Side-chain requirements of a nanobody interface with FliS

The helical site considered here on FliS, a flagellar secretion chaperone from Gammaproteobacteria, mixes aliphatic and aromatic side chains with polar and charged ones. A binder must cover the nonpolar surface without stripping water from charges that it cannot pair. The binding verdicts below rest on computed assessments of predicted structures, with nothing measured.

Target sequence: MSPSSAALKQYAAVQVQSSVSEASPHRLTAMLFDGAIERINQAKGHMQRGELARQGELISAAMAIVAELAGSLNRDVAPQFVDHLDGLYDYIQRRLLEANRRQDLALLDEAGRLLGTVAEAWHAIGPDRPSAARAGA

Starting nanobody sequence: QLQLVESGGGLVQAGGSMRLSCAASGFTFPPEMGWHRQAPGKQRELVAKILLTVTEYDDSVKGRFTISRDNTKNTVYLQMNSLKVEDTAVYYCAAIVYGSGEAYEYWGQGTQVTVSS

Co-folded model of the target and the binder:
Amino acid sequence: MSPSSAALKQYAAVQVQSSVSEASPHRLTAMLFDGAIERINQAKGHMQRGELARQGELISAAMAIVAELAGSLNRDVAPQFVDHLDGLYDYIQRRLLEANRRQDLALLDEAGRLLGTVAEAWHAIGPDRPSAARAGA
Amino acid sequence: QLQLVESGGGLVQAGGSMRLSCAASGFTFPPEMGWHRQAPGKQRELVAKILLTVTEYDDSVKGRFTISRDNTKNTVYLQMNSLKVEDTAVYYCAAIVYGSGEAYEYWGQGTQVTVSS
């Protein structure tokens, strides 16, 4: 087993939290990532156009979704790794907050890039593993 | 305290291969780790990094170098193939740890890689 595969299994073990929904835990988590990323991308457009009210709504929604991701971490599986991931989610939320306060597109891009990387790692361990997604976005 | 120790450097002929290792201690699974290099008289430059499982490479090493990690050994590797004289440098392991809303950078002491023609 490659080192990347072992890291993927460990990431899956700490991120997934069961729900009563008919969607799989992996799919529910993927929807949260996609939802947060979509809102960040929309907020970038509004920030570039100076549309501050809409920018703030979308960034606040993205921060709430990241908080949901952080709250779903299973600390019993790998507590030190969970601490690292929790720290990363906290950093992303603070970058989103600061990007909104300062209308700073670079901070928004950083937050989006980091969250997108975590999402890419998550998608790579699902049952519908798209072959191209591991190399991109 | 997070400490990073590189190993595996040395002398290699052009066209050859070499694997660098970086053992992390004090932290388990730093989420972001990478390799940088500094040739004599030049600035330190990114070679490869890995955030969780996602890799990124400098264009000059794409297709020749591979970064990977082994969480059971808390170690990150740089497999370097098709080495060129231009790859001669001190190679540094780096880690970024995220906490308290900040990003903290940690650096190893470096390991010399020399590629002879």

Numbering is sequential along each chain rather than by an antibody scheme, and all edits are to the binder.

Round 1. Y to V at position 98 with G to T at position 99, both in CDR3, gives a far poorer predicted binder. Binder Y98 lies against target L88, Y91 and L114, while binder G99 only grazes target G87. The variant cannot be placed reliably. Valine may be too short to replace the ring, but the edits are not separated.

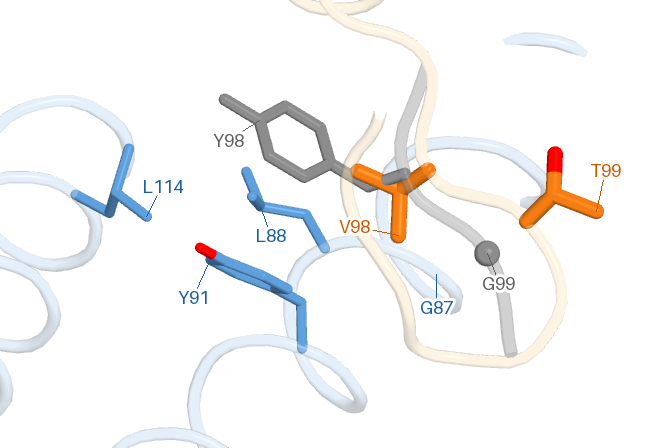
Y to V at 98 and G to T at 99, with old side chains gray, new ones orange, and target G87, L88, Y91 and L114 blue. Only one of the repeated predictions is pictured each time, with dashes for its possible hydrogen bonds; a bond that most other predictions lack is treated as absent in the text.

Round 2. With Y to V at position 98 and S to N at position 100, the design is predicted to bind much worse than the start. Binder S100 merely brushes target D90 and R94, and again no dependable binding geometry emerges. The shared loss of tyrosine is the likelier cause.

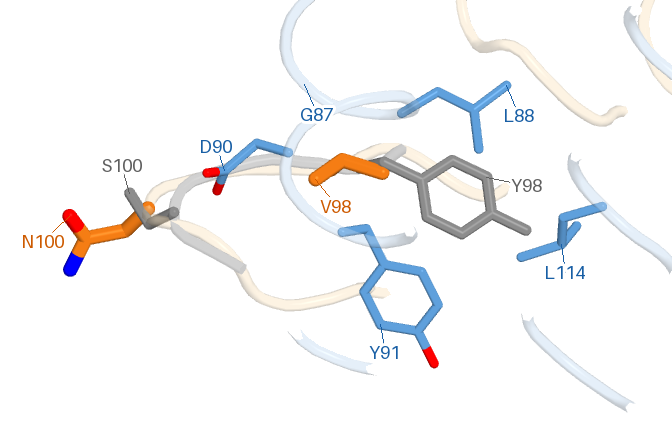
Y to V at 98 and S to N at 100, overlaid on the earlier pose, with target G87, L88, D90, Y91 and L114.

Round 3. E to D at position 32, in CDR1, outperforms the start in silico and becomes the best design so far. The edit keeps the charge and removes one methylene. Neither residue contacts the target consistently, so the contacts do not explain the gain.

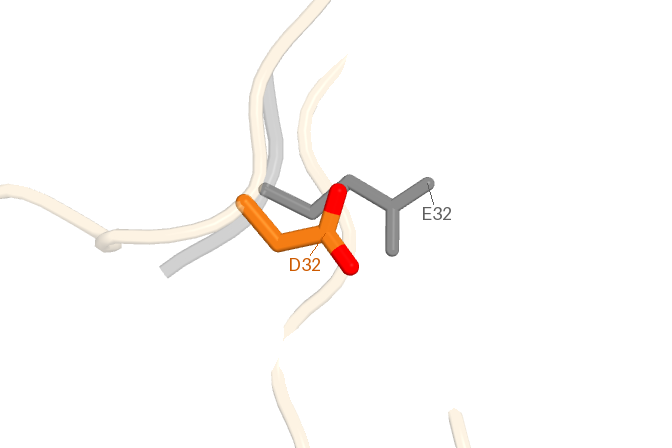
E to D at 32, with no target residue near enough to draw.

Round 4. L to F at position 51, in CDR2, with E to K at position 102, in CDR3, is expected to give a much weaker binder. Leucine meets target T117, and phenylalanine also reaches L88 and V118. Binder residue 102 skims target Y91 with either charge. Crowding by the ring or the charge reversal could be responsible.

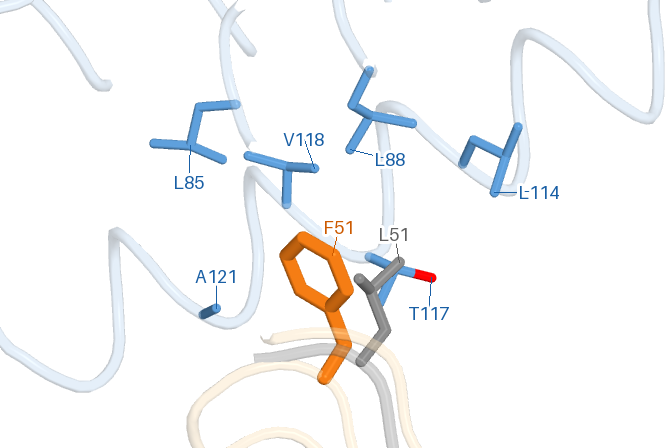
L to F at 51, with target L85, L88, L114, T117, V118 and A121.

Round 5. G to W at position 101, in CDR3, underperforms badly in silico. The glycine's backbone hydrogen bond to target D90 gives way to an indole resting against target R94. Binder S100 gains a hydrogen bond to D90, and binder Y98 exchanges target G87 for L114. The loop appears to shift, and its new contacts do not compensate.

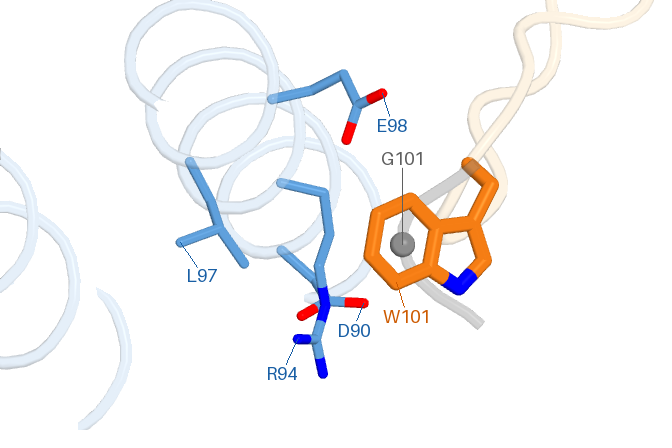
G to W at 101, with target D90, R94, L97 and E98.

Round 6. L to I at position 51 yields a poorer predicted binder. Both isomers touch target T117, so no lost partner explains the result. Branching closer to the backbone may fit this spot less well.

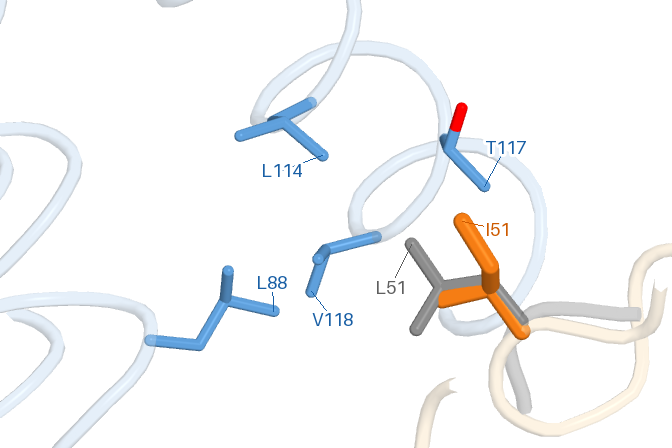
L to I at 51, with target L88, L114, T117 and V118.

Round 7. After L to W at position 52 and Y to L at position 98, the design is predicted to bind far worse. Binder L52, in CDR2, occupies a nonpolar patch of target F81, V118 and A121, and binder Y98 covers target G87, L88 and Y91. With both altered, the variant has no trustworthy placement, and neither edit can be singled out.

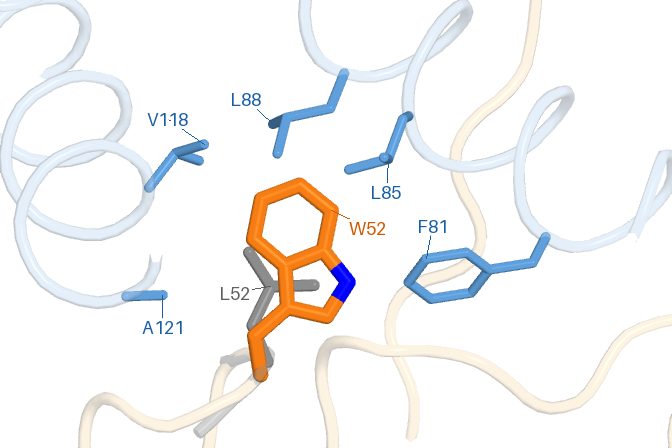
L to W at 52, overlaid on the earlier pose, with target F81, L85, L88, V118 and A121.

Round 8. F to N at position 27, in CDR1, is expected to make a stronger binder and is carried forward alongside D32. The phenylalanine touches target H84 in the starting design but has no consistent partner by this stage. Asparagine brings a backbone hydrogen bond to target Q80. Replacing an idle ring with a small polar group may let the main chain settle there.

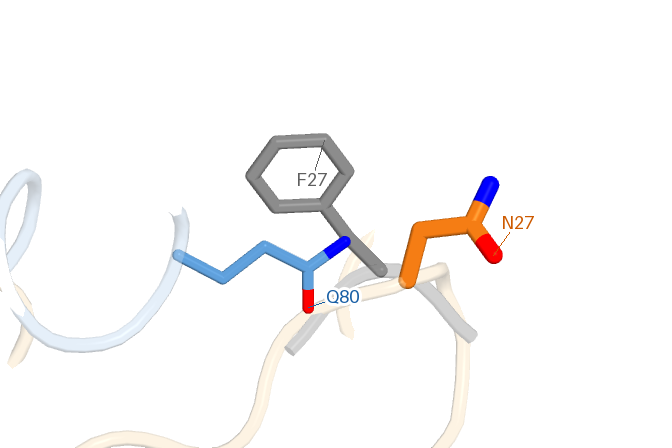
F to N at 27, with target Q80.

Round 9. L to P at position 52 with E to R at position 102 greatly underperforms the best design so far in silico. No reliable complex is modelled. Proline restricts the backbone and may dislodge CDR2 from target F81, V118 and A121. Binder E102 hardly reaches target Y91, but its charge is reversed as in round 4 and could also matter.

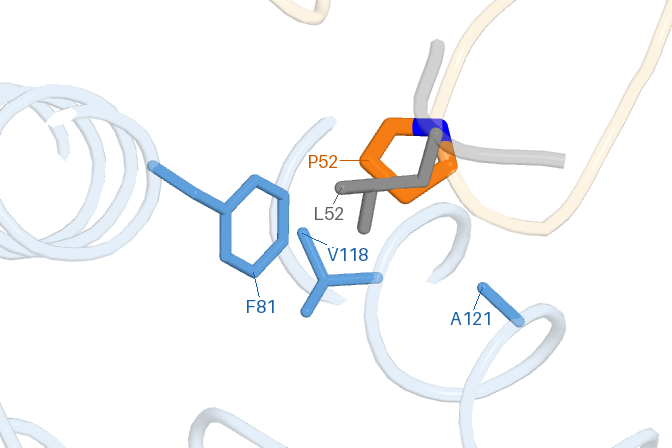
L to P at 52, overlaid on the earlier pose, with target F81, V118 and A121.

Round 10. V to I at position 97, in CDR3, is predicted to bind about equally well, and valine stays. Both side chains rest against target H84, and the extra carbon finds no new partner.

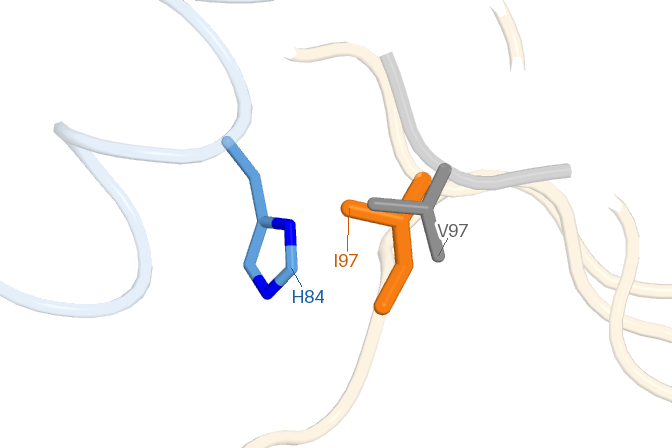
V to I at 97, with target H84.

Round 11. S to D at position 100 with G to L at position 101 produces a much poorer predicted binder. Binder residue 100 loses its faint contacts with target D90 and R94. Leucine leans on target D90 without the glycine's backbone hydrogen bond. Hydrocarbon is a poor partner for a carboxylate, and the added aspartate may also be repelled by it.

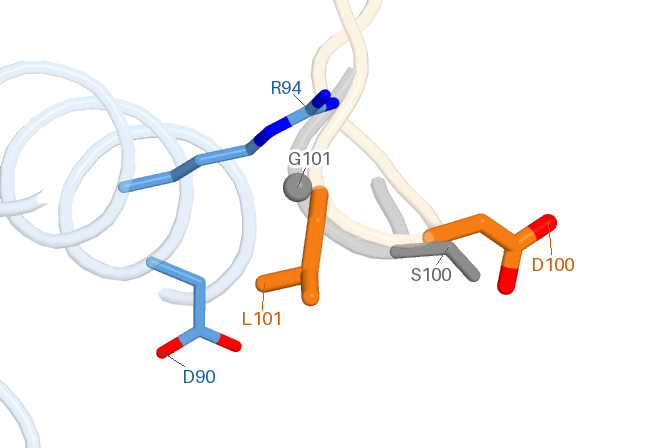
S to D at 100 and G to L at 101, with the old binder overlaid on the new pose beside target D90 and R94.

Round 12. G to N at position 101 is expected to give a far weaker binder. The backbone bond to target D90 disappears, asparagine only grazes target Y91, R94 and R95, and binder Y98 loses target G87. Aromatic, aliphatic and polar replacements all lose this bond, suggesting that the loop needs glycine's small size or backbone freedom.

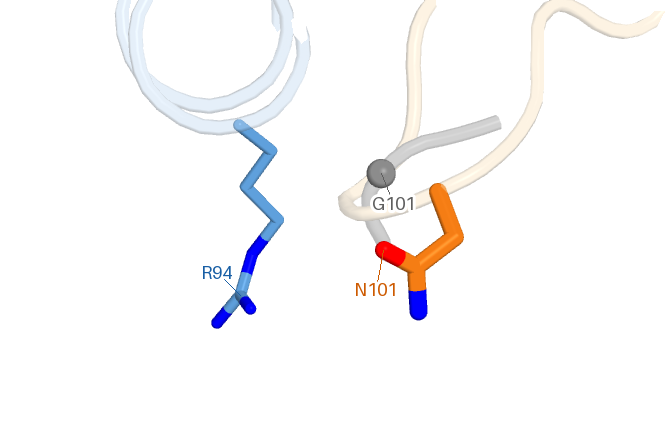
G to N at 101, with the old binder overlaid on the new pose beside target R94.

Round 13. P to L at position 31 with G to R at position 99 is predicted to bind better, and both edits are kept. In CDR1, proline touches only target H84, whereas leucine spans F81, H84 and L85. Binder residue 99 has no lasting contact before or after. Wider nonpolar coverage is a plausible explanation, but this pair cannot establish it.

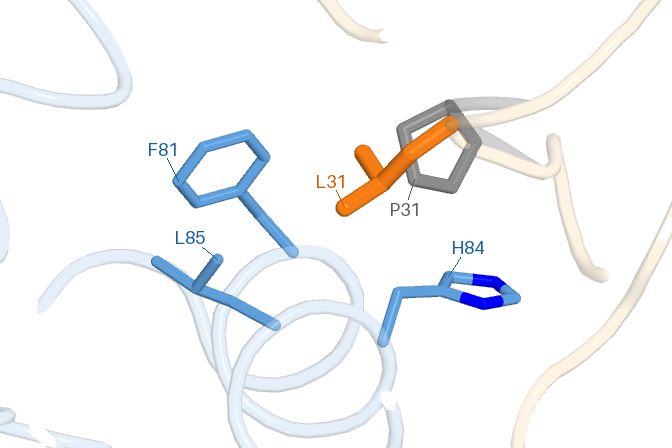
P to L at 31, with the old binder overlaid on the new pose beside target F81, H84 and L85.

Round 14. L to W at position 52 with V to L at position 54 underperforms in silico. Tryptophan keeps target F81, V118 and A121 and adds W122 and I125. Leucine retains target T117 and E120 but loses the valine's contact with A121. The enlarged CDR2 pair reaches more of the target yet may fit less snugly.

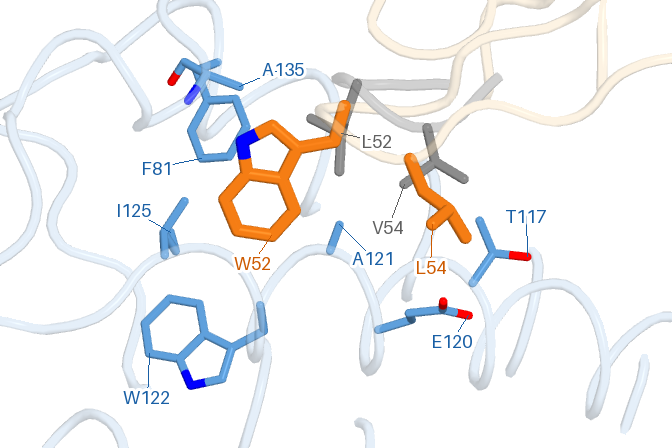
L to W at 52 and V to L at 54, with target F81, T117, E120, A121, W122, I125 and A135.

Round 15. A to D at position 103, in CDR3, makes a far poorer predicted binder. Aspartate keeps the alanine's contact with target Y91 and adds a salt bridge to target R94. The cost of desolvating a carboxylate beside an aromatic ring may exceed what the ion pair returns.

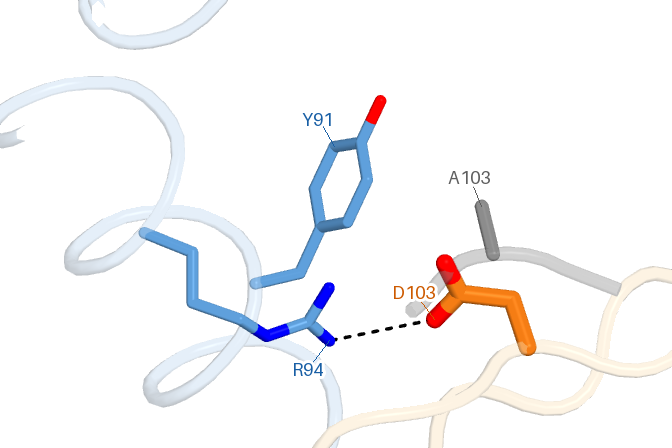
A to D at 103, with target Y91 and R94.

Round 16. L to P at position 31 leaves predicted binding essentially unchanged, and leucine stays. Proline keeps target H84 but gives up F81 and L85, while binder V97 gains contact with that histidine. Because binder R99 remains, this reversion suggests that arginine contributes to the gain in round 13, although no contact shows how.

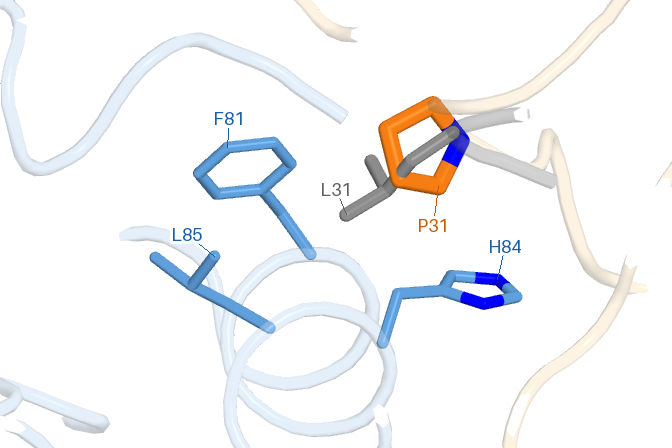
L to P at 31, with target F81, H84 and L85.

Round 17. Y to I at position 98 is predicted to bind far worse. Without the ring over target G87, L88 and Y91, the binder finds no convincing orientation. This single edit supports tyrosine loss as a cause in rounds 1, 2 and 7: branched aliphatic groups apparently cannot replace its broad, flat surface.

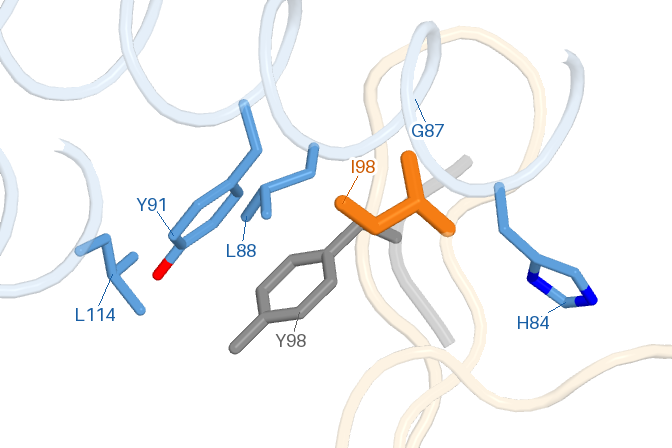
Y to I at 98, overlaid on the earlier pose, with target H84, G87, L88, Y91 and L114.

The best design overall comes from round 13. It carries F to N at position 27, P to L at position 31, E to D at position 32 and G to R at position 99. Its interface is modelled with confidence, and it is expected to be a much stronger binder than the start.

Final sequence: QLQLVESGGGLVQAGGSMRLSCAASGNTFPLDMGWHRQAPGKQRELVAKILLTVTEYDDSVKGRFTISRDNTKNTVYLQMNSLKVEDTAVYYCAAIVYRSGEAYEYWGQGTQVTVSS

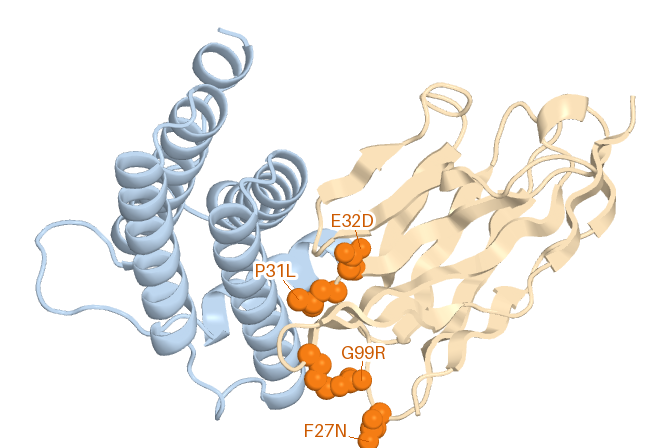
The final complex, with the target pale blue, the binder pale orange and side chains that differ from the start as orange spheres.

The predictions favor a CDR3 with tyrosine at 98 over target G87, L88 and Y91, glycine at 101 for the backbone bond to target D90, and small, neutral alanine at 103. In CDR2 they favor moderate aliphatic side chains, L51, L52 and V54, across target F81, L88, T117, V118 and A121, although positions 52 and 54 are tested only in pairs. In CDR1 they prefer asparagine at 27 beside target Q80. Binder D32 and probably R99 help without steady contacts, while position 31 accepts leucine or proline and position 97 valine or isoleucine. The predictions disfavor aliphatic replacements at 98, side chains at 101, an acid at 103 and isoleucine at 51, and, less certainly, extra bulk or proline in CDR2 and positive charge at 102.